Biochemist: The target is the ATP synthase epsilon chain from Actinomycetota: MAGTLTVEVVTPEVALWRGPATSLKSRTSDGELMVLAQHTPLVGDVVPGVLVVVGPEGTTYIAVDGGYLQVSSDGEGGTRATVLASVAEVAASEEAAREALANLVAGDDTPLD

The starting design is a 77-residue minibinder: SLRVRLTLPDGAEVELEIPRPTGSPRKNQRAAIRAGLKFFREELKKNGRSKSLIDLDEAEVAYFRRLMDQVFEALRQ

Where do they meet?

Structural biologist: Binder residues L53 and L56 pair through their backbones with target V43 and P41. The binder's first helix lies across target D65 to Y68 and reaches toward D108, while its second covers target Y68, Q70, S72 and S73. All structures and binding changes here are computed, not measured, and reflect how a predictive model rates each variant's interface.

Biochemist: Does the binder replacement V61Y favour or disfavour complex formation?

Structural biologist: It is predicted to disfavour it strongly. V61, in the second helix, fits against target P41, Q70 and S72. With tyrosine, the model cannot place the binder reliably, perhaps because the ring is too bulky for that space. The starting design remains the running best.

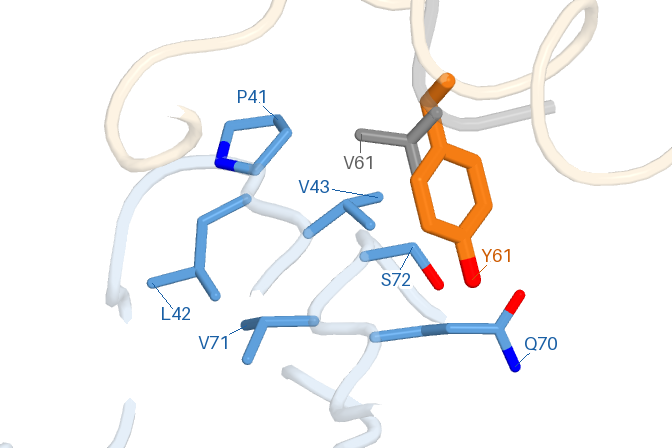
V61Y near target P41, Q70 and S72, with the old side chain gray, the new one orange and target residues blue. Dashes in these pictures mark polar contacts in a single prediction; only those that persist from model to model count as bonds in the text.

Biochemist: After G23N, Q29F, N47R and E58D together, how well does the binder bind?

Structural biologist: Better than before, the model predicts. In the first helix, F29 keeps the glutamine's contacts with target P12 and S86 and adds L84 and A85, nonpolar partners that suit a ring. In the second, the shorter D58 gives up target P41 and S72 but adds a hydrogen bond to S73. Positions 23 and 47 make no lasting contact either way. No single replacement can take the credit, and all four enter the running best.

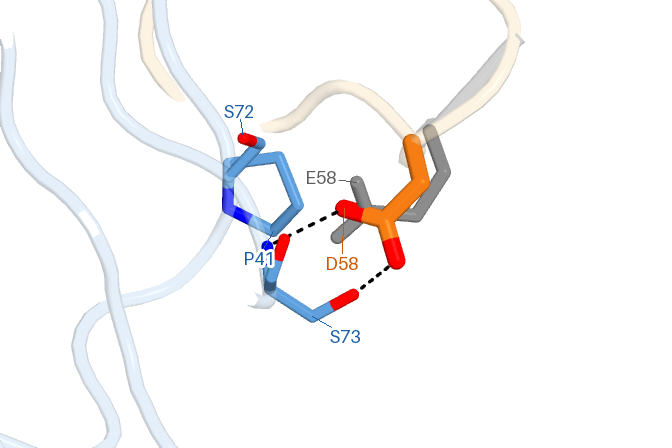
E58D beside target P41, S72 and S73.

Biochemist: Does P21A make it a weaker binder?

Structural biologist: No, a stronger one by prediction. The loop proline has no stable partner, whereas alanine rests against T110 and L112 in the target's C-terminal tail. Binder P19 also meets target L112, and the backbones of binder S1 and R20 hydrogen-bond to target D113. Removing proline's constraint may let loop and tail settle together. A21 is carried forward.

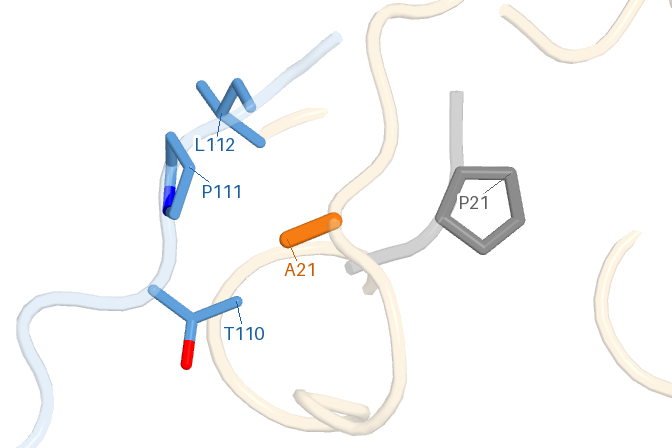
P21A with target T110, P111 and L112, the old binder laid onto the new pose.

Biochemist: Tell me what R30K does to affinity.

Structural biologist: It leaves predicted affinity about unchanged. From the first helix, arginine forms a salt bridge with target D45 and touches G66. Lysine instead pairs with target D65 and touches S86. One acidic partner seems to substitute for another, and the running best keeps R30.

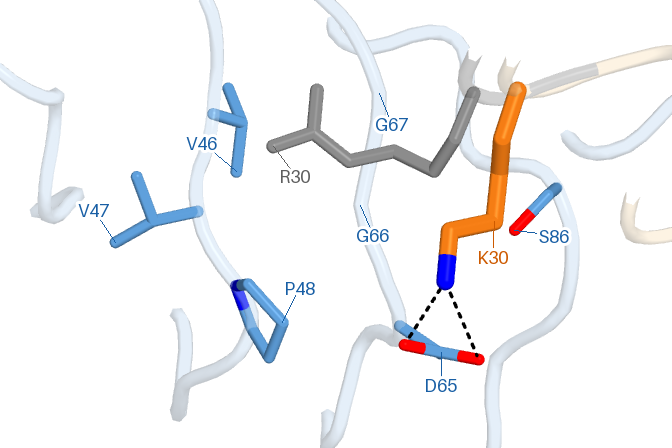
R30K near target D65, G66 and S86.

Biochemist: Is complex formation favoured or disfavoured by D57T?

Structural biologist: Neither, according to the model. Aspartate and threonine both just graze target P41 from the loop before the second helix, so the charge probably matters little here. D57 stays.

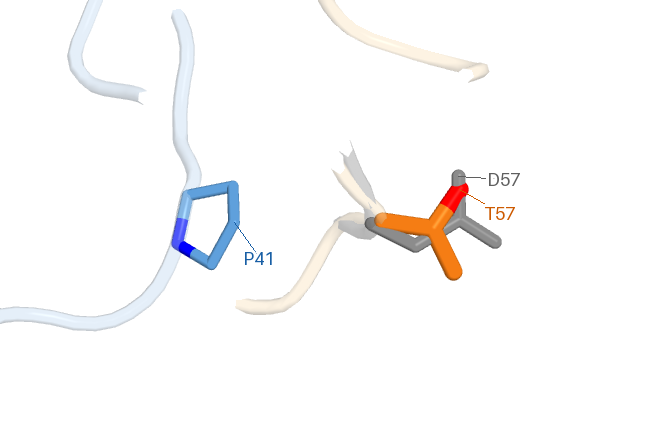
D57T beside target P41.

Biochemist: How well does the candidate with D55S bind?

Structural biologist: About as well as the running best, by prediction. This loop position also only brushes target P41, with either residue. Elsewhere, binder R30 gains a hydrogen bond to the target D65 backbone and binder L53 settles against target V43, without evident benefit. D55 is retained.

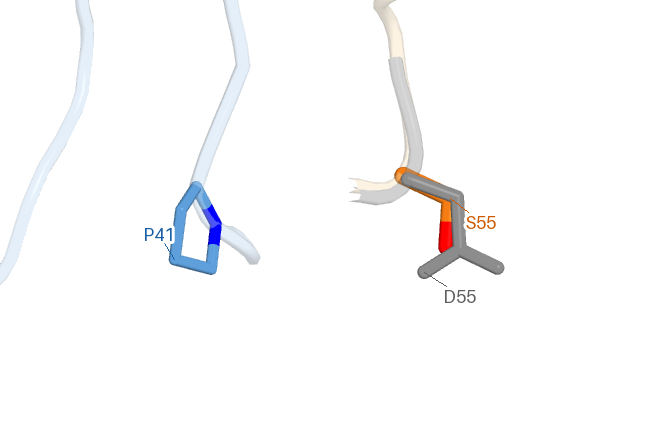
D55S beside target P41.

Biochemist: I wonder whether F64L weakens binding.

Structural biologist: Yes, the prediction is weaker binding. Leucine touches target V43 and Y68 from the second helix, just as phenylalanine does, so the local contacts don't explain it. Farther away, binder R26 loses its hydrogen bond to the target L104 backbone, and binder K27 its salt bridge with target D108. This candidate is set aside.

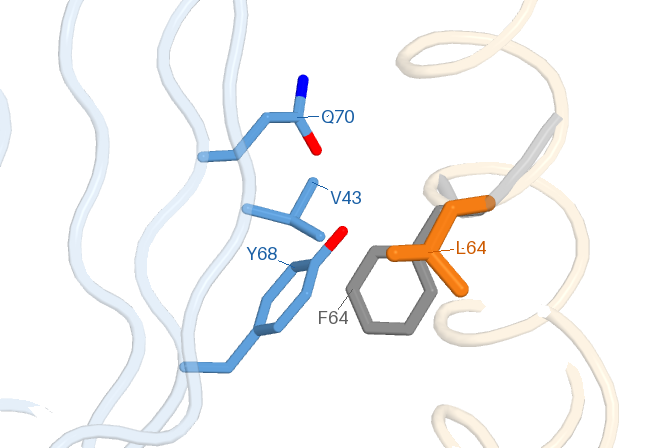
F64L with target V43, Y68 and Q70.

Biochemist: What do K27R, F29L, R41Q and V61A together do to affinity?

Structural biologist: They lower predicted affinity sharply. K27 has a salt bridge with target D108 and hydrogen bonds to the D108 and T110 backbones, but arginine only skims the tail. L29 loses target L84 and A85, and Q41 loses a faint contact with target D30. A61 trades valine's packing against target P41, V43, Q70 and S72 for a backbone hydrogen bond to Q70. The contacts with target L112 and D113 go too. The blame can't be apportioned, and none of the four is kept.

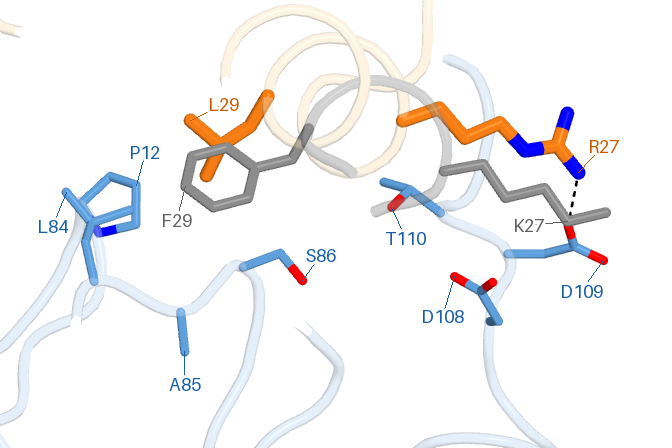
K27R and F29L near target P12, L84 to S86, and D108 to T110.

Biochemist: Does F64V favour or disfavour the complex?

Structural biologist: It favours it in the model. Valine touches target V43 and Y68, as phenylalanine and leucine do. Binder R34 gains a salt bridge with target D45, and binder I33 and R30 reach target D45 and P48, although some contacts go, including binder F29 with target P12. The helices may sit a little differently, but given the leucine result, smaller is not simply better. V64 joins the running best.

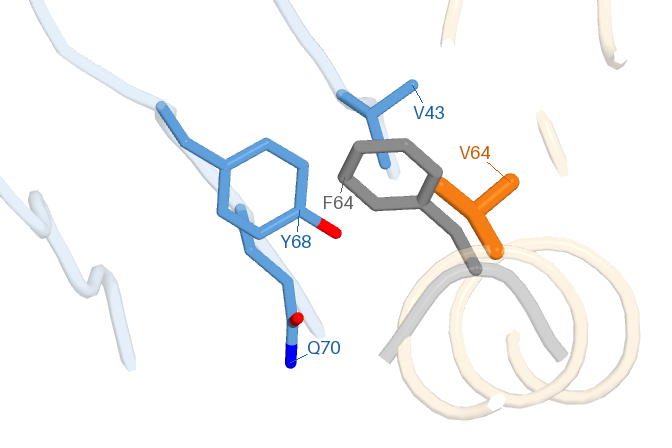
F64V with target V43, Y68 and Q70.

Biochemist: After I33V, how well does it bind?

Structural biologist: Better than before, by prediction. Valine keeps isoleucine's partners, target D45, G67 and Y68, with one carbon fewer. Binder R65 now lies against target Y68 and hydrogen-bonds to Q70, and binder D58 packs against target S73. Perhaps a shorter side chain on the first helix lets the second seat more comfortably. V33 is carried forward.

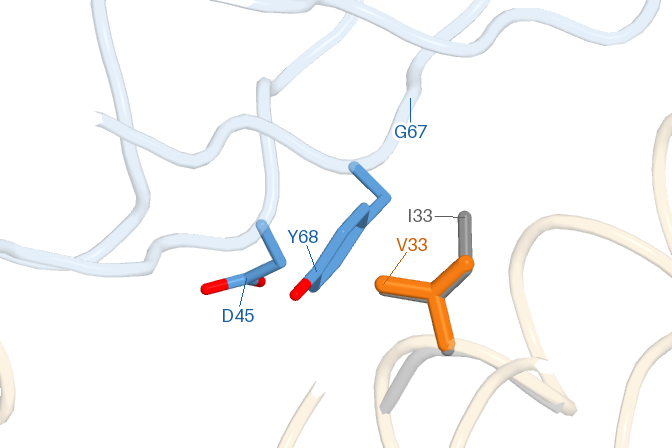
I33V against target D45, G67 and Y68.

Biochemist: Would S24L make this a weaker binder?

Structural biologist: Yes, it is predicted to be much weaker. Just before the first helix, the serine hydrogen-bonds to target D108. Leucine has no hydroxyl to offer and finds no steady partner. Binder S1, P19 and R20 also lose target L112 and D113, suggesting that serine helps position the whole tail. S24 stays.

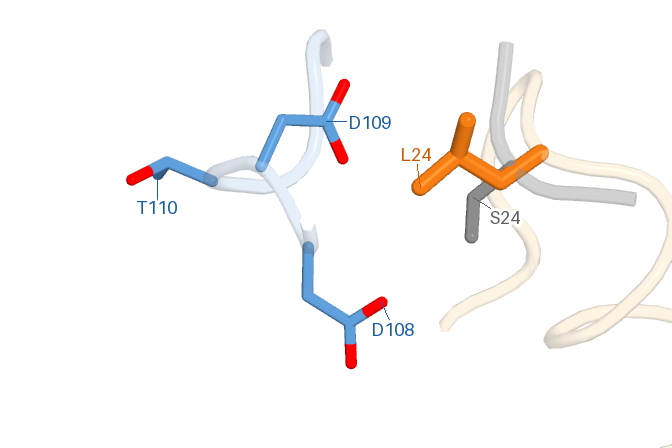
S24L near target D108, D109 and T110.

Biochemist: Tell me how A21D affects affinity.

Structural biologist: It lowers the computed affinity. Aspartate loses alanine's packing against target T110 and L112, and the neighbouring contacts with target L112 and D113 disappear. A negative charge plausibly suits neither the leucine nor such an acidic tail. Proline also fails to engage here, so the running best keeps A21.

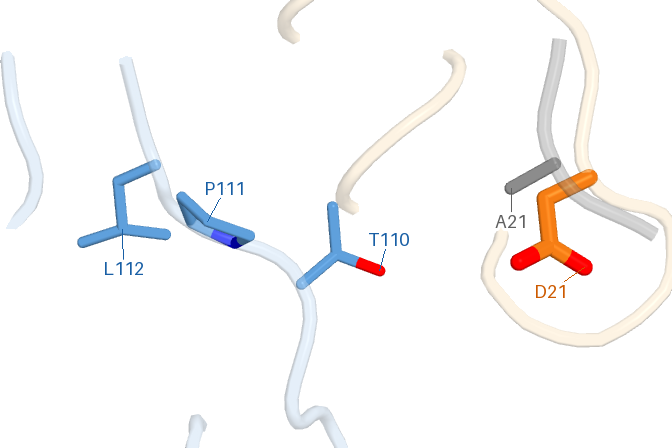
A21D near target T110, P111 and L112.

Biochemist: Is complex formation helped or hindered by R65N?

Structural biologist: Neither; it is predicted to be about the same. Asparagine gives up arginine's packing on target Y68 but still hydrogen-bonds to Q70, while nearby contacts show both gains and losses. A shorter polar group appears sufficient at this second-helix position. R65 remains.

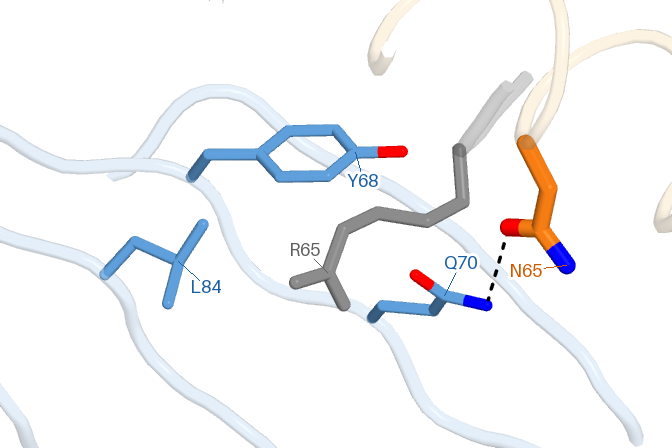
R65N with target Y68, Q70 and L84.

Biochemist: With L56A, how well does the candidate bind?

Structural biologist: Far less well, the model says. L56 lies against target L42 and V43 while its backbone hydrogen-bonds to P41. Alanine makes only glancing contact, and even the backbone bond goes, so the leucine side chain probably holds the loop in place. Binder V33, L37 and D58 lose some packing too. L56 is kept.

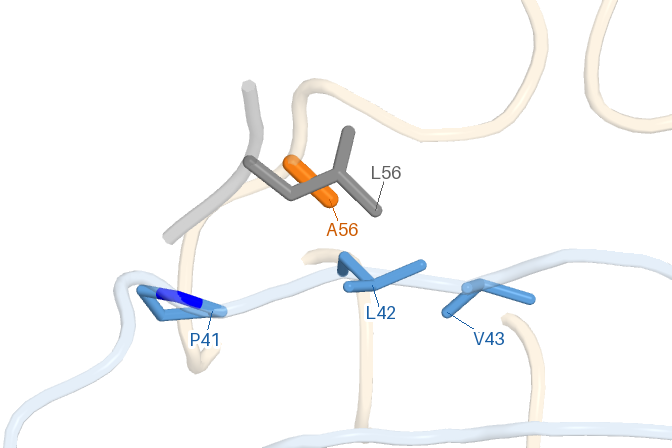
L56A beside target P41, L42 and V43.

Biochemist: Does K27R on its own weaken binding?

Structural biologist: No, predicted binding is about equivalent. Arginine loses the salt bridge and hydrogen bond with target D108, but keeps the bond to the T110 backbone and packs against that residue. This hints that K27R alone doesn't account for the earlier combined candidate's drop, though the surrounding design has since changed. K27 stays.

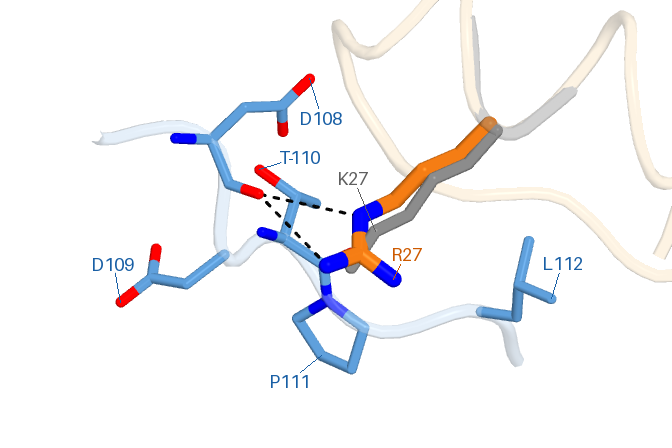
K27R beside target D108 to L112.

Biochemist: What do P25K, L53V, I54M and D55I do to affinity?

Structural biologist: Together they lower it, by prediction. V53 loses leucine's packing and backbone pairing with target V43. Positions 54 and 55 only brush the target around P41, before and after, and K25 loses proline's slight contact with target S86. The lost pairing is a plausible cause, but L53V isn't examined alone. The running best is unchanged.

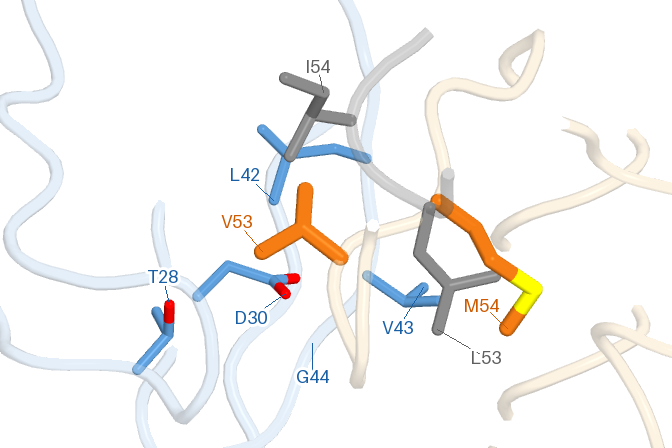
I54M and L53V near target D30, L42 and V43.

Biochemist: Is the complex favoured or disfavoured by D58P?

Structural biologist: Neither, in the prediction. Proline loses aspartate's hydrogen bonds and packing with target S73. Meanwhile, binder R65 gains a hydrogen bond to target S72, and binder D55 pairs its backbone with target P41. These may compensate, and proline is often tolerated near the start of a helix. D58 is retained.

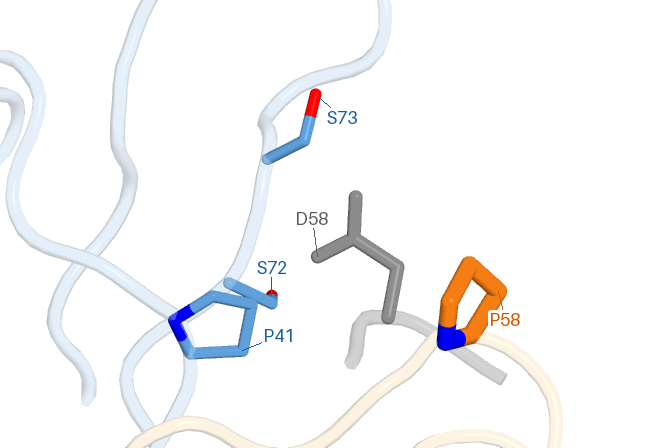
D58P near target P41, S72 and S73.

Biochemist: Which design comes out best overall?

Structural biologist: The I33V candidate, which also carries P21A, G23N, Q29F, N47R, E58D and F64V. It is predicted to bind far better than the start, with a confidently modelled interface.

Its sequence is: SLRVRLTLPDGAEVELEIPRATNSPRKNFRAAVRAGLKFFREELKKRGRSKSLIDLDDAEVAYVRRLMDQVFEALRQ

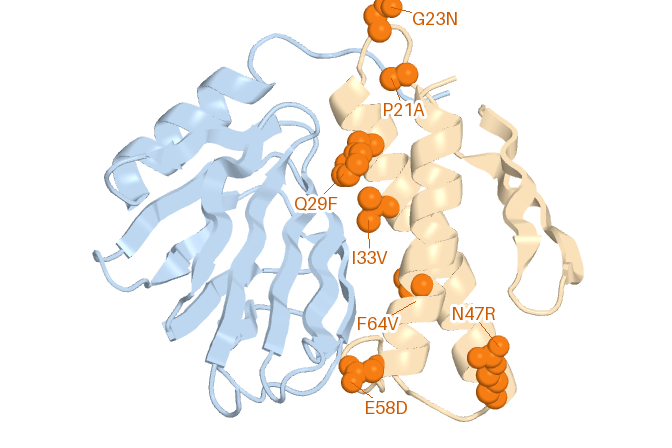
The final complex, with the target pale blue, the binder pale orange and side chains that differ from the start as orange spheres.

Biochemist: So what does this target want from a binder?

Structural biologist: Along target P41 to V43, the predictions favour backbone pairing supported by leucine at binder position 56, and probably at 53. They favour valine at binder positions 33, 61 and 64, over the surface around target V43, Y68 and Q70. Phenylalanine at 29 covers target L84 and A85, though its own contribution is unresolved.

For the target's acidic tail, they favour a small nonpolar residue at binder position 21 and serine at 24 to hydrogen-bond with target D108. Lysine or arginine serves at binder positions 27 and 30, while 55, 57, 58 and 65 each tolerate the single replacement examined.

The predictions argue against tyrosine at binder position 61, leucine at 24 or 64, proline or aspartate at 21, and trimming L56 to alanine.